Minibinder recognition of a PsbP C-terminal domain-containing protein

The target was a PsbP C-terminal domain-containing protein from the Bacteroidota/Chlorobiota group.

Target sequence: MNTAKTILFFLILIIHNLVYGQSQSTNSEKDKIQLSDWKSLQKDEFTIKYPSNWDLDESGRMGTSFYLFSQLSDKDDIFRENINLVIQDLKGYDLTLDEYVEISEKQIKSLFYNVQVSLNDRIREGTTEYQKVIYSGEKGTLHLKFEQCYWVIGDKAFVLTLTCEENEFDNYQSIGESIFDTFEIK

Starting binder sequence: GLEEVLLKAEKSIEKIGKEIIKEIKKQNGGKLEYDKEQLEALTDEKVDEFIKENASGLSDKEKELVRIFLQINYEIYVQQMTLLQQPK

Computed backbone of the complex, before any changes:
């Protein structure tokens, strides 16, 4: 019964209630002295850094370890580009990274229309490896584009996802990958 | 507002996903077997109900985002439960 809840892949669209929030610059005592405006999130299982003007949500919403939300791009835009991390417990399923990626690809293609995969690469770093996937798809009136990284380590999957409206992906890819590059699994 | 409705939507996923599974089994002789069209039709019925009950105060643009959110997540729930019936 409890094992029925262990595999949940989801694409999470969190749209803030505010149409366009004015990000007010706060003059904290450190903003003016620092060489970087990035904050650090330190957890038992991972660390990641992100720009100080992105909003962090650690509430556990949608089963995520966190969301990082960009600022709204204009007053008519209610979709916030975001990065999230899901950590899935795979105990009892004995899934390899290959198998996890295959399941994810099938799910993506079943959920979205006109799926276009522009990157699907295995990347090795030292003793670890992960899959990087970039794809676009349509659901209703939304045209979305994603960049995802999957790791399977021990009995866990770690999934980082950058989610964008497709026409905004080129605007967020560089900063999103810079954030991804700071991600470390402990 | 939209955030409150999305919180309600999130909380509905498990309950409504289970209802969709029950209906699939009813239509398919007790088996959790379906095609994409059947899953989408049943999902859309539940999404329409949710929006009518919980999202009447939202703009059309906001309702569409809630609709897409629920479509994705109800379908994912059903797909995950289908996968869990296939032992490795």
């Amino acid at each position: 019964m409890n094992t029925a809840k262990t595999i949940l892949f989801f694409l999470i669209l969190i749209i803030h209630n505010l149409v366009y929030g004015q990000s007010q610059s706060t003059n904290s005592e450190k903003d003016k002295i620092q060489l970087s405006d990035w904050k650090s999130l330190q957890k038992d299982e991972f660390t990641i850094k992100y720009p100080s003007n992105w909003d962090l949500d650690e509430s556990g919403r949608m089963g995520t370890s966190f969301y990082l939300f960009s600022q709204l791009s204009d007053k008519d835009d209610i979709f916030r580009e975001n990065i999230n991390l899901v950590i899935q417990d795979l105990k009892g399923y004995d899934l390899t990274l290959d198998e996890y990626v295959e399941i994810s690809e099938k799910q993506i293609k079943s959920l979205f229309y006109n799926v276009q995969v522009s990157l699907n690469d295995r990347i090795r770093e030292g003793t670890t490896e992960y899959q990087k996937v970039i794809y676009s798809g349509e659901k209703g009136t939304l045209h979305l584009k994603f960049e995802q990284c999957y790791w399977v380590i021990g009995d866990k999957a770690f999934v980082l996802t950058l989610t964008c409206e497709e026409n905004e992906f080129d605007n967020y890819q560089s900063i999103g990958e810079s954030i991804f590059d700071t991600f470390e699994i402990k | 507002g939209l955030e409150e409705v999305l919180l309600k939507a999130e909380k509905s996923i498990e309950k409504i996903g289970k209802e969709i599974i029950k209906e699939i089994k009813k239509q398919n002789g007790g088996k959790l077997e379906y095609d994409k069209e059947q899953l989408e039709a049943l999902t859309d019925e539940k999404v329409d109900e949710f929006i009518k009950e919980n999202a009447s105060g939202l703009s059309d643009k906001e309702k569409e985002l809630v609709r897409i959110f629920l479509q994705i997540n109800y379908e994912i729930y059903v797909q995950q439960m289908t996968l869990l019936q296939q032992p490795k």

Every structure and binding outcome here was predicted by computation, and none was measured.

In round 1, Glu10Asp/Met81His/Leu83Ala underperformed the starting design in silico. The binder's Glu10 had lain against target Arg61 and Met62, hydrogen bonding to the Met62 backbone, but aspartate, one carbon shorter, only grazed them. Ala83 gave up leucine's contact with target Ile103, and His81 added little. Shorter reach may have mattered at either trimmed position.

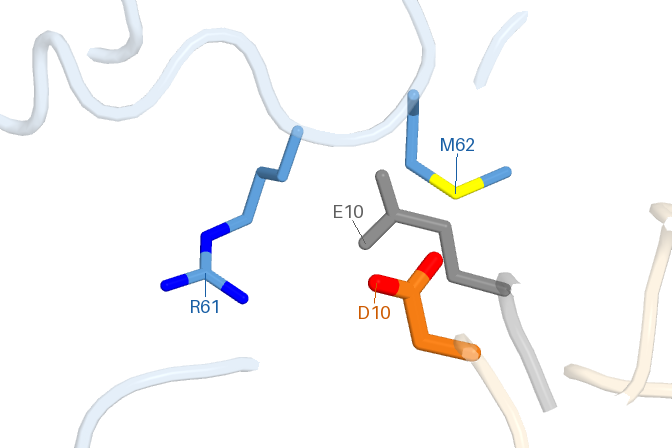
Glu10Asp beside target Arg61 and Met62, with the old side chain gray, the new one orange and target residues blue. Here and below, any dashes link polar atoms that lie close in one sampled model; a bond that most other predictions lack is treated as absent in the text.

Round 2 tried Gln71Ile/Gln80Asn/Met81Leu, which also underperformed the start. In the binder's third helix, Ile71 settled against target Lys139, Asn80 kept a hydrogen bond to the target's Leu8 backbone and added one to Gln107, and Leu81 stayed clear. However, the binder's Ile72 lost target Phe112, a nonpolar contact that may have been worth more than the gains.

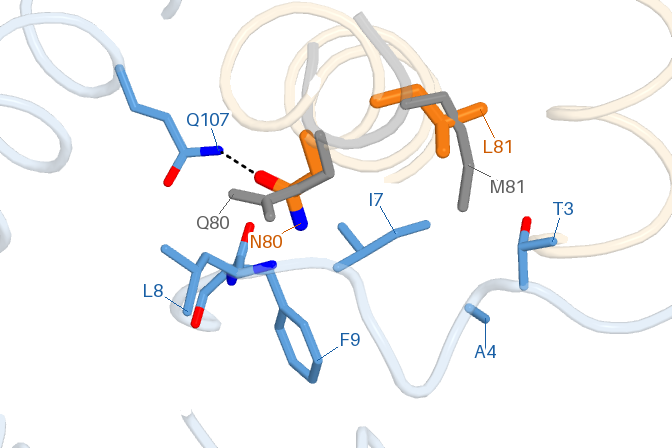
Gln80Asn/Met81Leu with target Ile7, Leu8, Phe9 and Gln107.

Leu2Tyr/Leu6Gln, in round 3, outperformed the start in silico. In the first helix, Leu2 had rested on target Asn17. Tyr2 spread across His16, Asn17 and Leu18 and hydrogen bonded to the backbone of Ile15 and His16, while Gln6 made only glancing contacts. A ring bearing a hydroxyl plausibly suited this loop's mixture of side chains and available backbone, although neither mutation was tested alone. The design became the running best.

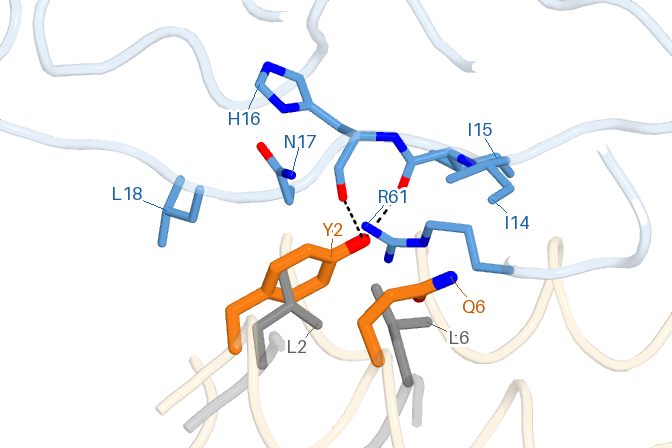
Leu2Tyr/Leu6Gln with target Ile15, His16, Asn17 and Leu18.

In round 4, Glu10Leu/Tyr77Glu/Leu84Ser underperformed the running best by a wide margin. Leu10 still met target Met62 but could not form glutamate's salt bridge with Arg61. Ser84 let go of target Tyr93, position 77 made no lasting contact either way, and the binder's Phe69 and Ile76 lost target Leu13 and Leu11. Together with round 1, this suggested that position 10 needed both length and negative charge, though other mutations clouded both comparisons.

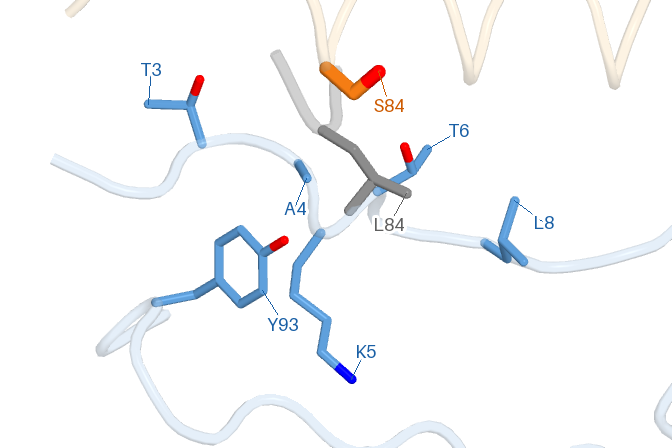
Leu84Ser with target Thr3, Lys5, Thr6 and Tyr93.

Round 5 introduced Ile72Leu/Gln80Lys and performed on a par with the running best. Leu72 preserved the contacts with target Phe112 and Lys139 while exchanging Leu13 for Ile15, as befitted a nonpolar residue of equal size. Lys80 remained against target Phe9 but lost glutamine's hydrogen bonds to the Leu8 and Phe9 backbone. The pair was not retained.

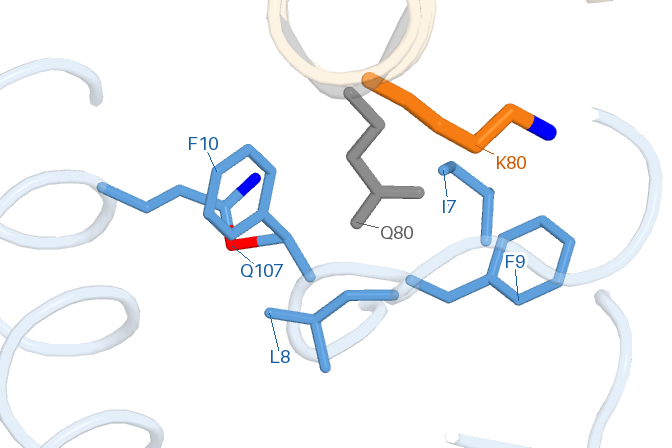
Gln80Lys with target Leu8 and Phe9.

Gln80Lys/Leu83Ala likewise matched the running best in round 6 without replacing it. Lys80 now had no stable partner, and Ala83 merely traded a faint contact with target Ile103 for another with Lys5. Neither glutamine's hydrogen bonds nor leucine's bulk appeared essential here.

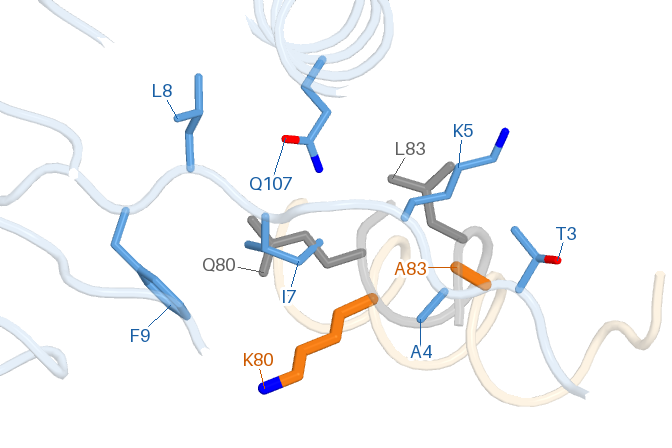
Gln80Lys/Leu83Ala with target Lys5, Leu8 and Phe9.

With Glu62Leu/Phe69Val/Gln80Met, round 7 underperformed in silico. Leu62 made firmer contact with target Ile78, but Val69 reached only Ile14 and Ile15, whereas phenylalanine had spanned Leu13, Ile14 and Met62. Met80 lost the backbone hydrogen bonds, and the binder's Leu65 parted from target Leu142. Since those bonds had seemed dispensable, thinner nonpolar packing around position 69 was a plausible cause.

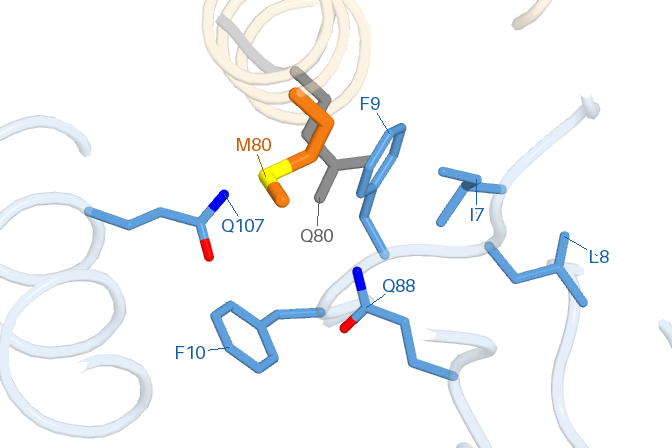
Gln80Met with target Leu8, Phe9 and Gln107.

Round 8, Tyr2Phe/Lys61Arg/Gln80Tyr, came out level with the running best and was set aside. Lacking the hydroxyl, Phe2 lost its hydrogen bonds and held only target His16. Meanwhile the binder's Arg61 formed a salt bridge with target Glu165, and Tyr80 lay against target Ile7, Leu8 and Phe10. Gains and losses may have cancelled.

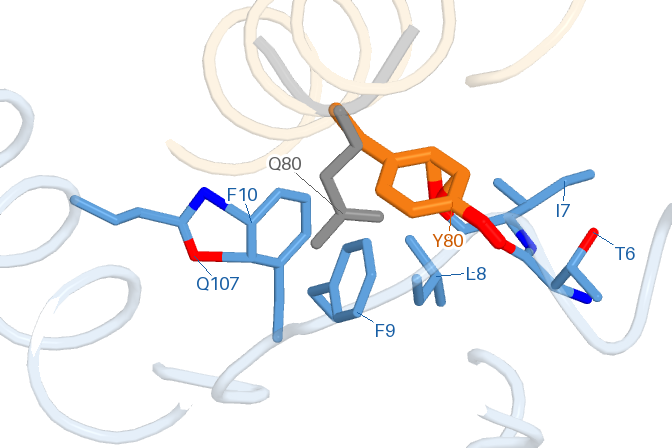
Gln80Tyr with target Ile7, Leu8 and Phe10.

In round 9, Glu62His/Ile72Tyr underperformed the running best. His62 leaned on target Ile78. Tyr72 contacted target Leu11, Ile12, Leu13, Leu111 and Phe112 and hydrogen bonded to the Leu11 backbone, but it abandoned Lys139, and the binder's Ile76 lost Leu11. The ring may have been too bulky for a site that accepted isoleucine or leucine. Alternatively, removing the binder's Glu62 may have hurt, as that change was shared with round 7.

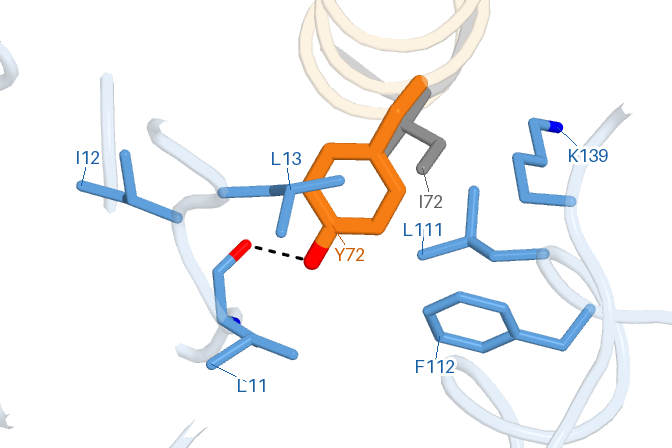
Ile72Tyr with target Leu11, Leu111, Phe112 and Lys139.

Glu40Trp/Ile68Tyr underperformed in round 10. In the second helix, Glu40 had hydrogen bonded to target Tyr113, whereas Trp40 found no partner, and the nearby Lys36 lost its bond to the target's Ser110 backbone. Tyr68 kept target Lys139, Gly140 and Leu142, lost Ile15 and added hydrogen bonds to Thr141. These evidently did not compensate for weaker polar anchoring, or perhaps for crowding by the ring.

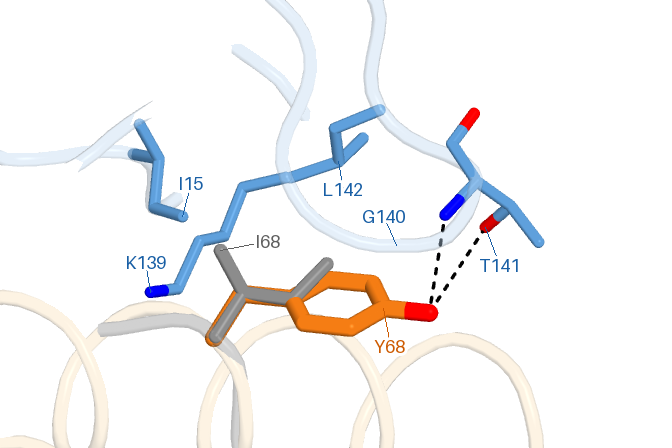
Ile68Tyr with target Lys139, Gly140, Thr141 and Leu142.

Round 11 tested Leu65Glu/Gln79Lys, and the design underperformed in silico. Glu65 touched the same target residues as leucine had, Ile15, Ile78 and Leu142, but placed a charge among hydrocarbon side chains, where shedding water is generally costly. Lys79 kept a hydrogen bond to target Ser110 and met Leu111, while losing the bond to Gln107. The poorly solvated carboxylate was a likely, though unproven, liability.

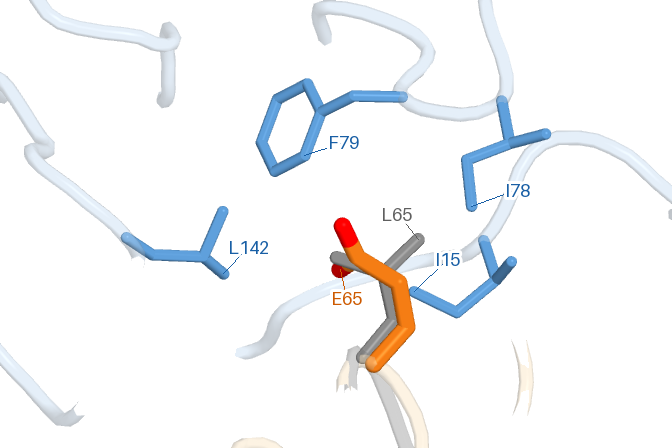
Leu65Glu with target Ile15, Ile78 and Leu142.

In round 12, Ile68Val/Ile72Leu/Gln80Lys outperformed the running best in silico. Val68 retained target Lys139 and Leu142 while releasing Ile15 and Gly140. Leu72 sat against target Ile12, Phe112 and Lys139, Lys80 disengaged, and the binder's Tyr2 gained packing against target Ile15. Because the other two mutations had been neutral together in round 5, the improvement pointed to Val68, at least in their company. Removing one carbon may have let the helix seat more comfortably. All three were carried forward in the new running best.

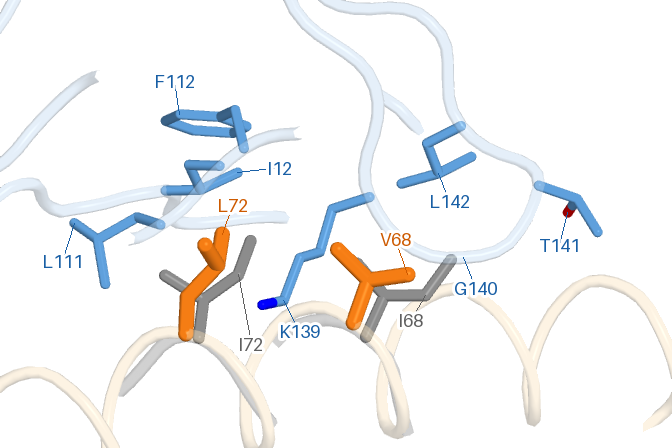
Ile68Val/Ile72Leu with target Ile12, Phe112, Lys139 and Leu142.

Gln86His/Lys88Trp made no appreciable difference in round 13 and was not kept. Both positions lay in the binder's tail, where Gln86 had been free and Lys88 had brushed target Lys5. His86 only skimmed target Ala4, and Trp88 Thr3 and Ala4, apparently too lightly for the rings to matter.

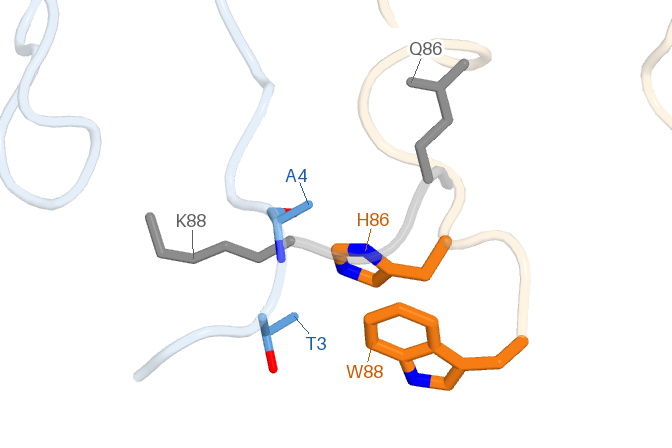
Gln86His/Lys88Trp with target Thr3 and Ala4, the old binder laid onto the new pose.

In round 14, Leu42Val/Lys88Gln tied with the running best, which stayed in place. Position 42 was away from the target with either side chain, and Gln88 dropped the faint contact with target Lys5. The binder's Tyr2 lost its packing against target Ile15 without evident cost.

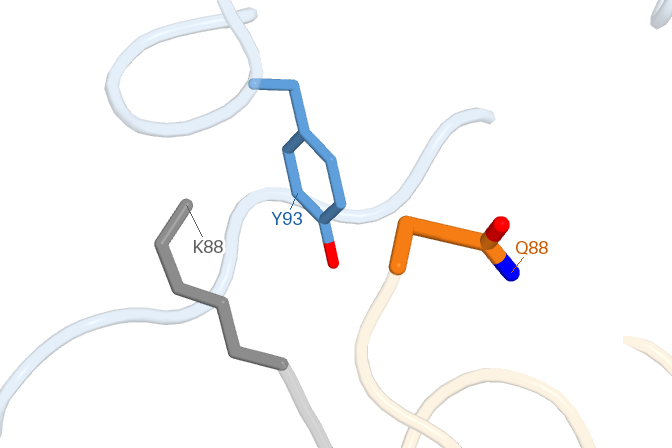
Lys88Gln with target Tyr93, the old binder laid onto the new pose.

Round 15, Lys11Glu/Gln86Asn/Lys88Gln, also performed much like the running best and was not adopted. None of the new residues held on to the target, which probably explained why even the charge reversal at position 11 was tolerated.

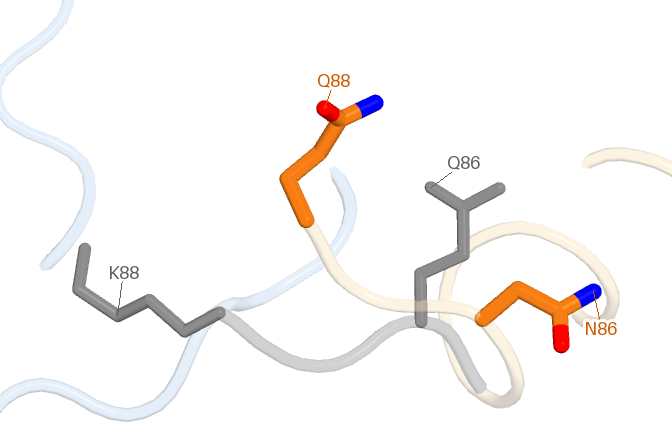
Gln86Asn/Lys88Gln, the old binder laid onto the new pose, with no target residue close enough to be drawn.

The best design overall was that of round 12, carrying Leu2Tyr/Leu6Gln/Ile68Val/Ile72Leu/Gln80Lys. It outperformed the start in silico, and its interface was predicted with confidence.

Final binder sequence: GYEEVQLKAEKSIEKIGKEIIKEIKKQNGGKLEYDKEQLEALTDEKVDEFIKENASGLSDKEKELVRVFLQLNYEIYVQKMTLLQQPK

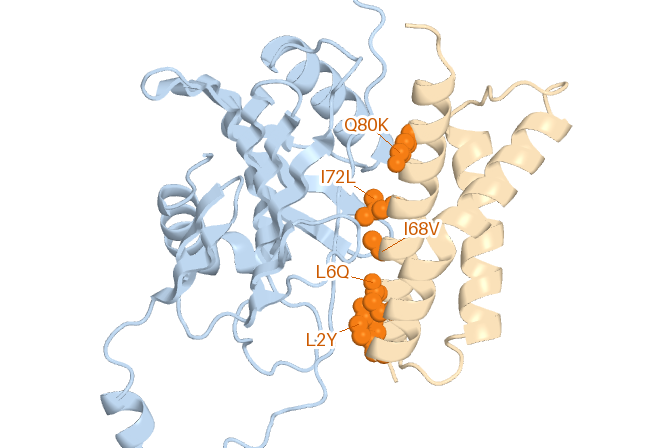
The whole final complex, with the target pale blue, the binder pale orange and side chains that differ from the start as orange spheres.

The predictions favored a nonpolar face on the binder's third helix: Leu65 against target Ile14, Ile78 and Leu142, a compact Val68 against Lys139 and Leu142, an aromatic Phe69 against Ile12 and Met62, an aliphatic Leu72 against Ile12, Phe112 and Lys139, and Ile76 against Leu111. Polar anchors surrounded it. The binder's Glu10 and Glu75 paired with target Arg61 and Lys139, and its Lys36, Glu40, Glu64 and Gln79 hydrogen bonded to the target's Ser110 backbone, Tyr113, Thr141 and Ser110, respectively, although Lys36, Glu64, Glu75 and Ile76 were never varied. An aromatic residue at binder position 2 appeared to suit the target loop around His16, while position 80 accepted lysine and the tail tolerated varied substitutions.

On evidence mostly from combined mutations, the predictions argued against shortening or neutralizing the binder's Glu10, replacing Glu40 or Glu62, putting a charge at position 65, shrinking Phe69, or introducing tyrosine at 68 or 72. They favored side chains matched in size and polarity to their sites over those that simply reached more of the target.